# Fitting a minibinder to a PIN domain nuclease

The starting design is a 75-residue helical minibinder that rests its second and third helices against a PIN domain nuclease from a Candidatus Pacearchaeota archaeon.

Target sequence: MGIGIGTQNRKLCLDTSALIELYTDNEDIVDIVEKRDEICVTPITIFEFGKRKLPLVIIEDINKDHITLTLGYPEIILGLKIFKELVKKGDLINDNDILIGAICIANNVPLLTLNKKHFKKLERFGLKLV

Starting binder: MSERELEALLDELVRELIEELEEGRGLGGIERGARIWRLMQRLKKRFQLSDEDYEELVERYEVAKAAYEAEEARQ

Predicted complex (target, then binder):
């Protein structure tokens, strides 16, 4: 936490909506992305994005520089804790958004999304939105 | 367009895609992929490629990319 946390955490994670806008040359999204040291995605984002009509040869480039955040056991357990709390509050959002959020929280990486309404429900669990 | 003219065009377009891939060396995979995708869309529109010819372009790019990457791995 200390001195290092306030200086530069320049990673940014994109969900599917932000990836789409980046690939279609949305200038606002391009500008945000260009200012970051490292762009990340989740495995869920890759799968969702790849279901669109893009060639696999394009999708395969996404993971070349180890920028895919991991969906492992700790992230799944965090996602389940979040799911159960959202059910209790009547604030449930779709499973993929919960998992994307859990991955970002566990890795302390902010999320860029065009769907802020859904992801704002995850801010109380530590999600940072751009 | 004759089949020979289409072959020559597709060869040239694959070269443009490989050049864009090379110019993007050093970029992360997301940005590099975005540049290739945008170029593919521009080329499809500029040359009015049918869906069939566009799919052929993509397939030829995939083969050429694999060859390019194998050569880079040899250093």
């Amino acid at each position: 936490m200390g001195i290092g946390i306030g200086t530069q955490n320049r990673k940014l994670c994109l969900d599917t909506s932000a990836l789409i806008e980046l690939y279609t040359d949305n200038e606002d999204i391009v500008d945000i992305v260009e200012k970051r040291d490292e762009i990340c995605v989740t495995p869920i984002t890759i799968f969702e994005f790849g279901k669109r009509k893009l060639p696999l040869v394009i999708i395969e480039d996404i993971n070349k520089d180890h920028i895919t955040l991991t969906l492992g056991y700790p992230e799944i357990i965090l996602g389940l804790k979040i799911f159960k709390e959202l059910v209790k509050k009547g604030d449930l959002i779709n499973d993929n958004d919960i998992l994307i959020g859990a991955i970002c929280i566990a890795n302390n990486v902010p999320l860029l999304t065009l769907n802020k309404k859904h992801f704002k429900k995850l801010e109380r669990f530590g999600l940072k939105l751009v | 367009m004759s089949e020979r003219e289409l072959e020559a065009l597709l060869d040239e377009l694959v070269r443009e895609l490989i050049e864009e891939l090379e110019e993007g060396r050093g970029l992360g995979g997301i940005e590099r992929g975005a540049r290739i995708w945008r170029l593919m869309q521009r080329l499809k529109k500029r040359f009015q490629l049918s869906d069939e010819d566009y799919e052929e372009l993509v397939e030829r790019y995939e083969v050429a990319k694999a060859a390019y990457e194998a050569e880079e791995a040899r250093q």

On the binder's helix 2, Ile30 nestles among target Ile39, Ile62 and Ile67. Binder Ala34 and Trp37 lie against target Tyr23, binder Ile36 and Met40 cover target Ile58, and binder Arg38 pairs with target Asp25. Helix 3 crosses target Pro55 and Val57 and reaches the charged Asp61 and Lys64.

All structures and binding effects here are computed, not measured, and may be mistaken. Each candidate is built from, and compared with, the best design so far, called the reference. Replacements always refer to the binder.

## 1. I36T/K65E/E69N

Q: What does I36T/K65E/E69N do to the starting design?

A: It ranks far lower, with no reliable placement on the target. Binder Ile36 covered target Ile58, while binder Lys65 and Glu69 formed salt bridges with target Asp61 and Lys64, respectively. Less hydrophobic cover and disrupted charge pairing could both contribute.

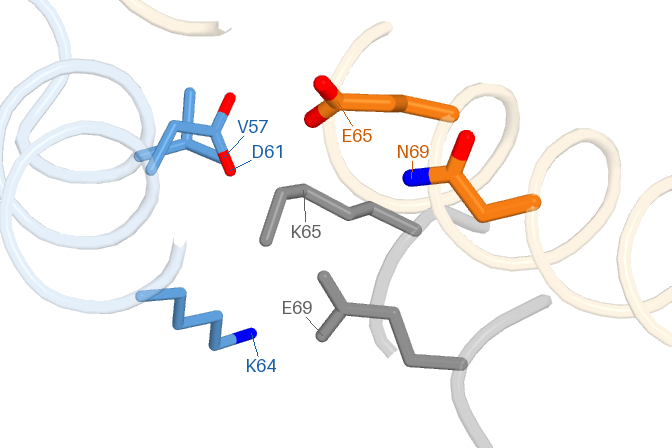
K65E and E69N near target Val57, Asp61 and Lys64, with old side chains gray, new ones orange and target residues blue. These views use one predicted model apiece and draw its polar contacts as dashes; some don't hold up in repeat predictions, and the text doesn't count them.

## 2. G28E/I30V/K65Q

Q: How does G28E/I30V/K65Q fare?

A: The calculation strongly disfavors it and settles on no clear pose. Valine shortens the side chain facing the target's isoleucine cluster, glutamine cannot keep the salt bridge to target Asp61, and the loop gains an acid near target Asp65. Their effects cannot be separated.

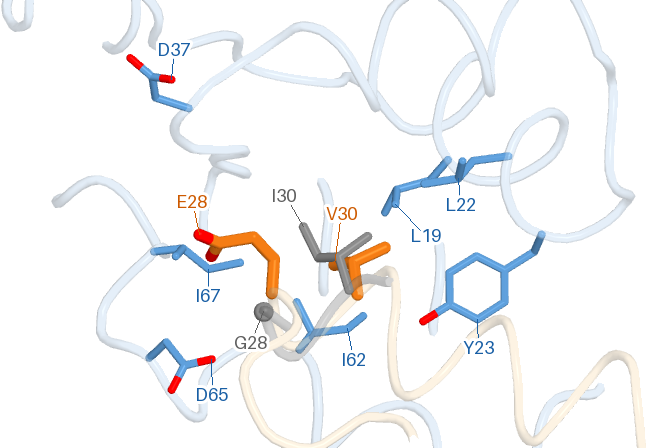
I30V and G28E, laid onto the earlier design's pose, near target Tyr23, Ile62, Asp65 and Ile67.

## 3. I30P

Q: What happens with I30P alone?

A: The modelled interface deteriorates sharply, leaving the pose uncertain. Besides its hydrophobic contacts, binder Ile30 made a backbone hydrogen bond to target Tyr23. Proline has no amide hydrogen and less reach, so it may compromise both roles.

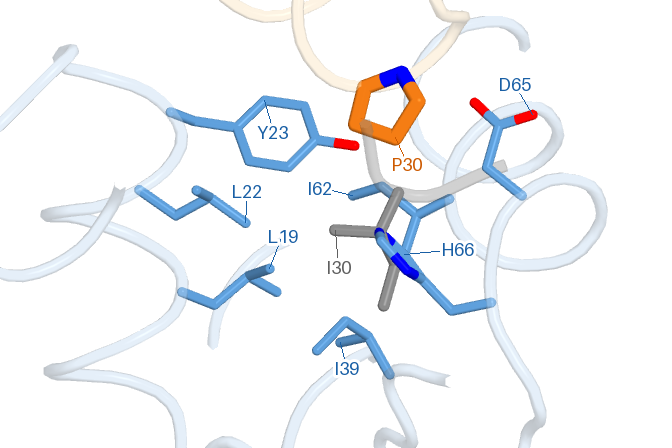
I30P among target Leu19, Tyr23, Ile39 and Ile62.

## 4. E31K/V58L/E62D

Q: Where does E31K/V58L/E62D rank?

A: Far below the reference, without a dependable pose. Binder Glu31 only grazed target Val33, while binder Val58 and Glu62 leaned on target Pro55 and Val57. Reshaping that part of helix 3 may spoil the fit, though the charge reversal could also matter.

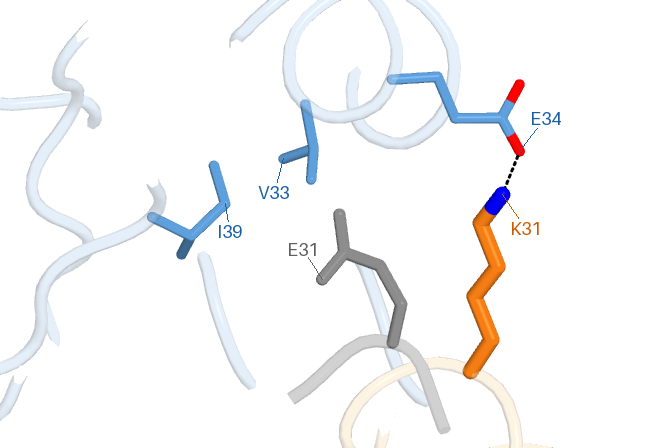
E31K near target Val33, Glu34 and Ile39.

## 5. K65Y

Q: What is the effect of K65Y?

A: It ranks higher and becomes the reference. Binder Lys65 paired with target Asp61 but also sat near the positive target Lys64. Tyrosine keeps contact with target Val57 and hydrogen-bonds to Asp61, plausibly satisfying the acid without the repulsion.

Elsewhere, binder Arg32 gains salt bridges to target Asp61 and Asp65, and binder Trp37 trades target Pro55 for Thr24. The binder also loses Ile30's hydrogen bond to target Tyr23 and Arg38's salt bridge to target Asp25.

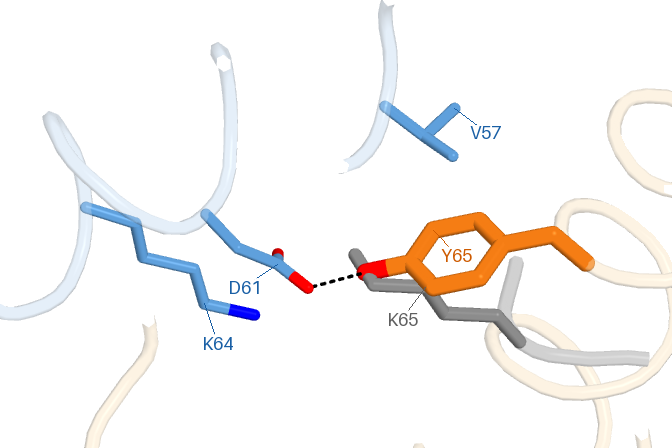
K65Y beside target Val57, Asp61 and Lys64.

## 6. E62A

Q: How does the calculation treat E62A?

A: It is disfavored. In the new reference, binder Glu62 lies across target Pro55 and Val57 and hydrogen-bonds to the backbone of Leu56. Alanine makes no lasting contact, probably because it is too short to reach.

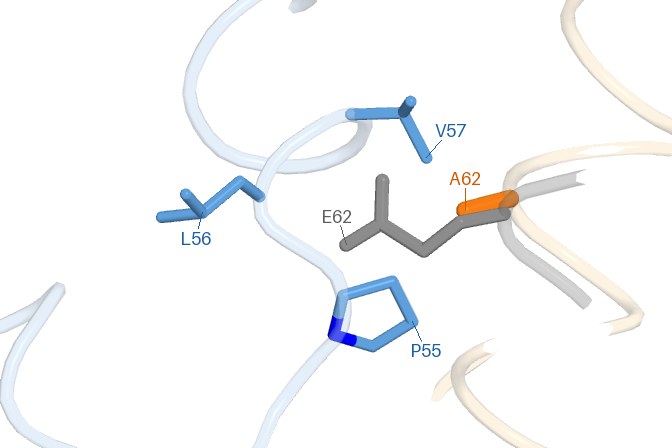
E62A facing target Pro55, Leu56 and Val57.

## 7. E62R

Q: And E62R at the same position?

A: The modelled interface improves, so E62R joins K65Y in the reference. Arginine retains the contact with target Val57, though not those with Pro55 and Leu56. Taken with the alanine result, this suggests that reach matters more here than negative charge.

Helix 2 adjusts too. Binder Gly29 and Ile30 give up contacts with target His66, Ile30 regains target Tyr23 and Ile67, and binder Arg32 hydrogen-bonds to the backbone of target Asp61.

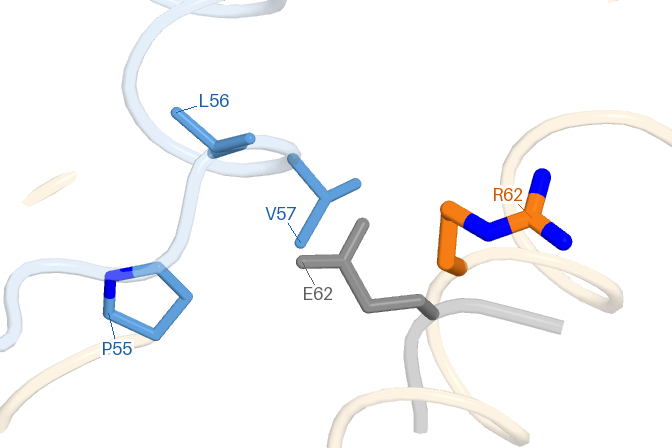
E62R facing target Pro55, Leu56 and Val57.

## 8. R38K

Q: What comes of R38K, which keeps the positive charge?

A: The candidate ranks lower. Binder Arg38 now pairs with target Asp25 again and hydrogen-bonds to the backbones of target Leu22 and Tyr23. Lysine keeps the salt bridge and touches Tyr23 but loses those hydrogen bonds. Arginine's broad guanidinium group seems better at serving several partners in this setting.

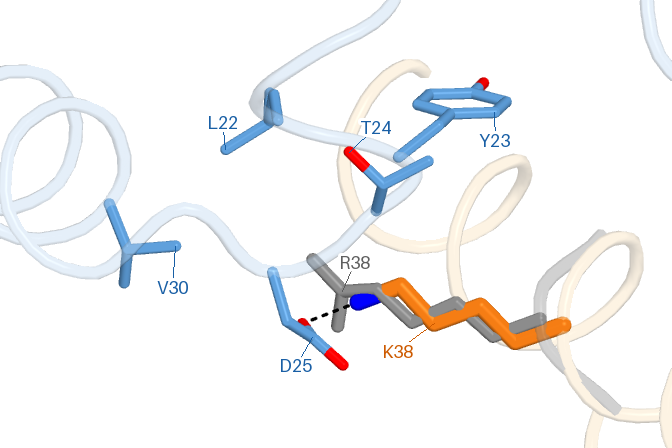
R38K near target Leu22, Tyr23 and Asp25.

## 9. A34K/R38K/E56A

Q: How does A34K/R38K/E56A compare with the reference?

A: It is heavily disfavored and cannot be placed with confidence. Binder Ala34 sat against target Tyr23, where lysine may be hard to accommodate. R38K was already unfavorable alone, and binder Glu56 had no persistent target contact to lose.

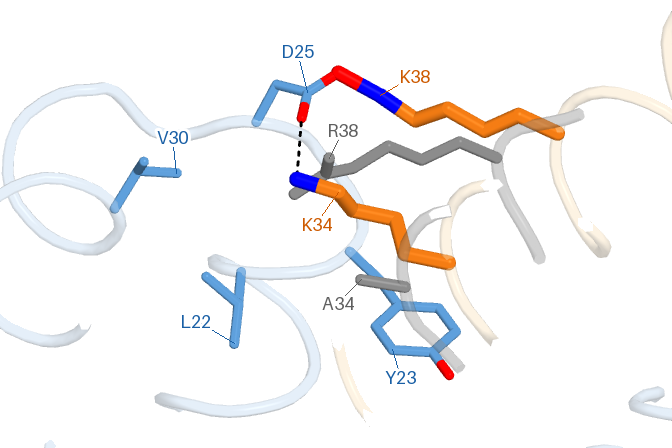
R38K and A34K near target Leu22, Tyr23, Asp25 and Val30.

## 10. L10V/A34K/E69D

Q: What follows from L10V/A34K/E69D?

A: The ranking drops steeply, and no clear pose emerges. Lysine again replaces the small residue beside target Tyr23, while aspartate shortens the side chain that paired with target Lys64. Binder Leu10 has no steady interface role, so any effect there is probably indirect.

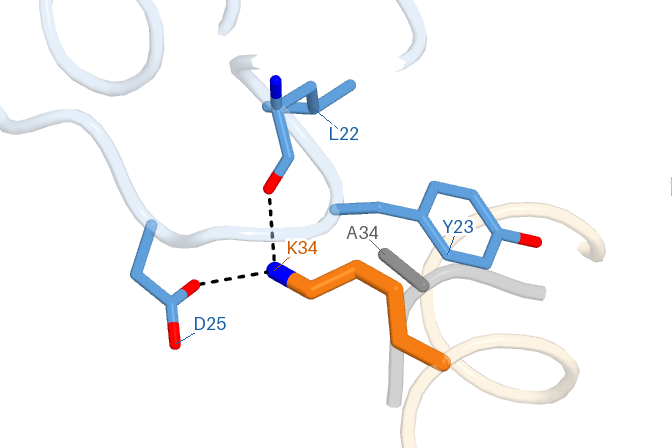
A34K beside target Leu22, Tyr23 and Asp25.

## 11. I30L/A34K/E69D

Q: Where does I30L/A34K/E69D land?

A: Much lower than the reference, with its placement unresolved. Binder Ile30 fitted among target Leu19, Ile39, Ile62 and Ile67, and leucine is similarly hydrophobic but branches differently. Because A34K and E69D come along too, this says little about leucine itself.

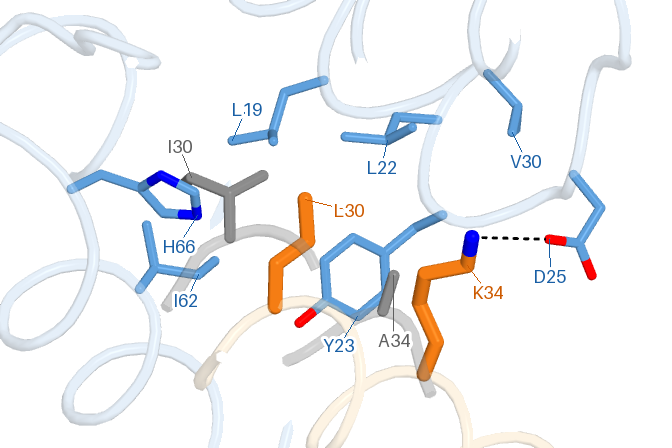
I30L and A34K near target Leu19, Tyr23, Asp25 and Ile62.

## 12. I30L/A34K/R62A

Q: What about I30L/A34K/R62A?

A: The modelled interface deteriorates greatly, and the pose is again unreliable. Two replacements flank target Tyr23, while the third removes the long side chain that reached target Val57. Disturbing both contacting helices at once may be costly.

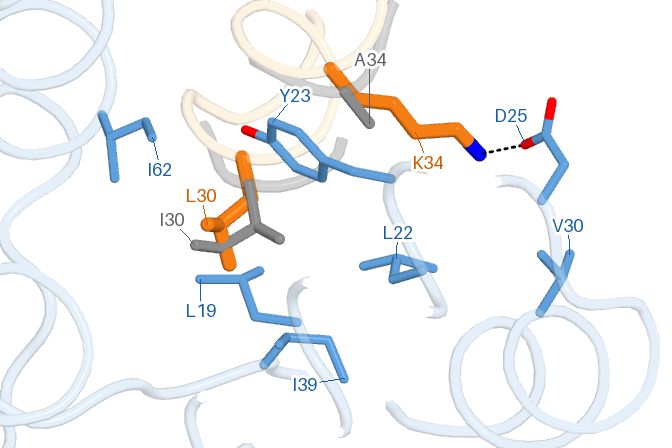
I30L and A34K near target Leu22, Tyr23, Asp25 and Ile39.

## 13. L21N/G28H/R62V

Q: How is L21N/G28H/R62V judged?

A: It ranks far lower, with no convincing arrangement on the target. Binder Leu21 and Gly28 only brushed target Asp61 and Asp65, so their contacts explain little. The replacements might disturb the binder's own core or loop, and valine at 62 may fall short of target Val57.

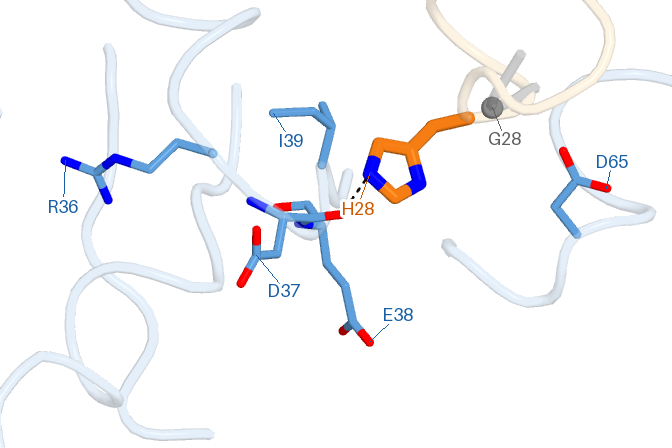
G28H near target Arg36, Asp37, Glu38, Ile39 and Asp65.

## 14. A34V/R38M/E69A

Q: What does A34V/R38M/E69A do?

A: The calculation disfavors it by a wide margin and leaves the pose in doubt. Methionine and alanine cannot form the salt bridges to target Asp25 and Lys64, and valine adds branched bulk beside target Tyr23. Any of these could contribute.

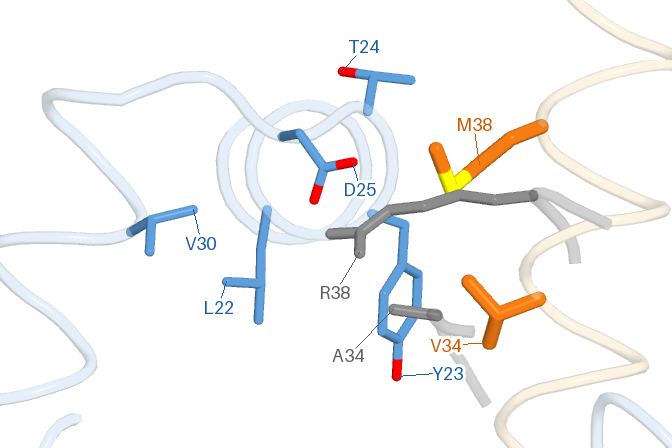
R38M and A34V near target Leu22, Tyr23 and Asp25.

## 15. A34K

Q: What does A34K do by itself?

A: It ranks far lower, so this replacement alone is enough to unsettle the predicted pose. Binder Ala34 rested on target Tyr23 and made a backbone hydrogen bond to it. With its present neighbors, the position apparently cannot accommodate a long, charged side chain.

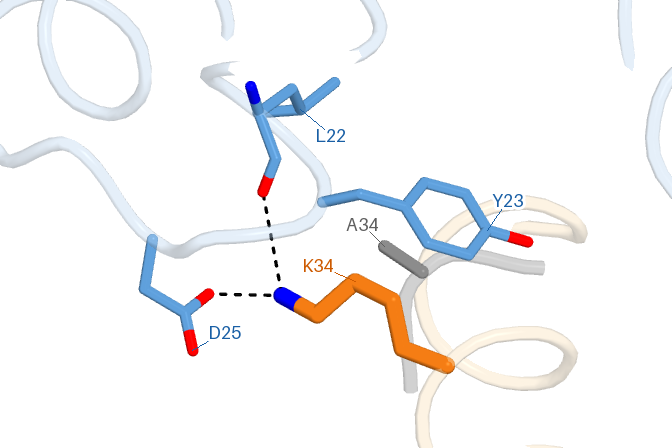
A34K facing target Leu22, Tyr23 and Asp25.

## 16. I30L/E31I/A34K

Q: How does I30L/E31I/A34K fare?

A: It is favored by the calculation, and all three replacements enter the reference. Binder Leu30 keeps isoleucine's contacts and adds target Leu22. Binder Ile31 also settles against Leu22, whereas glutamate merely skimmed target Val33.

Binder Lys34 preserves the contacts with target Tyr23, hydrogen-bonds to the backbone of Leu22 and forms a salt bridge with Asp25. It takes over part of the role of binder Arg38, which loses its bond to Leu22 and its close packing against Asp25.

A replacement that is strongly disfavored alone thus belongs to a favored combination. Added hydrophobic contact around target Leu22 may position the helix so that lysine fits. E31I is a plausible key, but the earlier I30L/A34K candidates each carried another replacement, so its effect is not isolated.

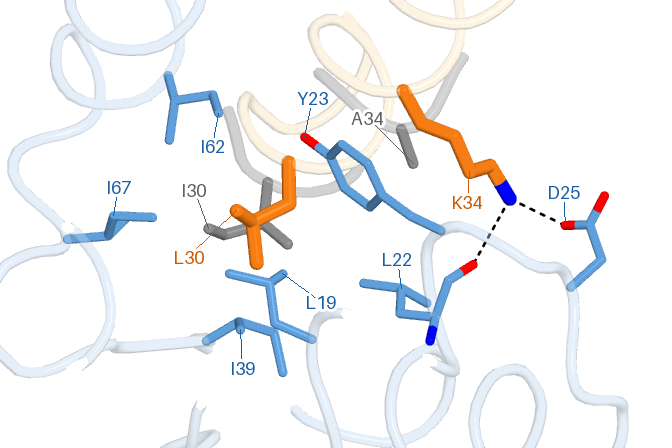
I30L and A34K among target Leu19, Leu22, Tyr23, Asp25 and Ile62.

## 17. R38K/K44R/E72R

Q: What results from R38K/K44R/E72R?

A: The candidate ranks higher and becomes the reference. Binder Lys38 matches arginine's remaining contacts, a hydrogen bond to the backbone of target Tyr23 and a salt bridge with Asp25. Binder positions 44 and 72 make no sustained target contact before or after, while binder Arg32 gains packing against target Asp61.

Lysine may now be acceptable at 38 because binder Lys34 already bonds to target Leu22. The contacts do not reveal which replacement produces the gain.

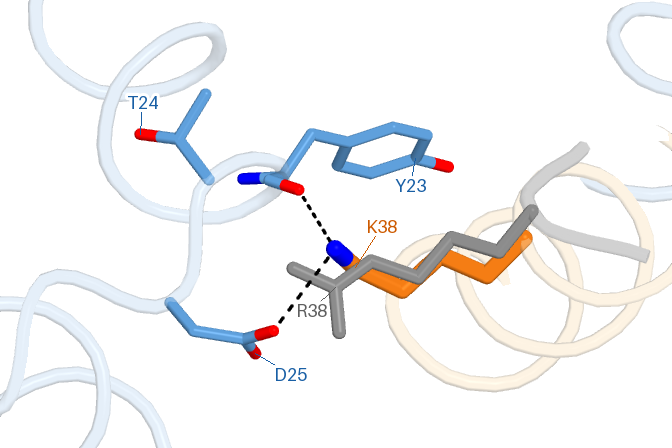
R38K beside target Tyr23, Thr24 and Asp25.

## What the target wants

Candidate 17 is the best design overall and ranks far above the start, with a confidently predicted interface. It carries I30L/E31I/A34K/R38K/K44R/E62R/K65Y/E72R.

Final binder: MSERELEALLDELVRELIEELEEGRGLGGLIRGKRIWKLMQRLRKRFQLSDEDYEELVERYRVAYAAYEAERARQ

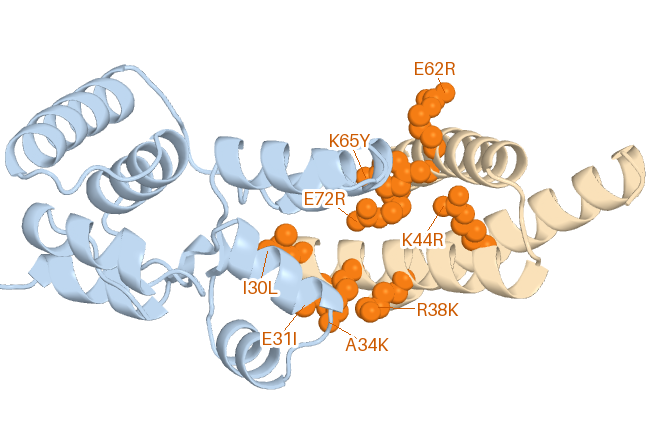
The final complex, with the target pale blue, the binder pale orange and side chains that differ from the start as orange spheres.

On helix 2, the predictions favor a large aliphatic residue at binder position 30, filling the patch around target Leu19, Ile39, Ile62 and Ile67. Lysine at 34 is favored in the company of Leu30 and Ile31, both touching target Leu22; otherwise alanine is the safer choice. Position 38 suits a positive side chain facing target Asp25, preferably arginine while 34 is alanine.

Binder Ile36, Trp37 and Met40 cover target Ile58, and binder Arg32 pairs with target Asp61 and Asp65, although none of them is tested individually. On helix 3, the predictions favor a long side chain at 62, especially arginine, to reach target Val57, and tyrosine at 65 to contact Val57 and hydrogen-bond to Asp61.

The clearest things to avoid in the binder are proline at 30, alanine at 62 and lysine introduced alone at 34. Keeping Gly28 and Glu69 also looks prudent, since every candidate that changes either ranks far lower, though always with other replacements present.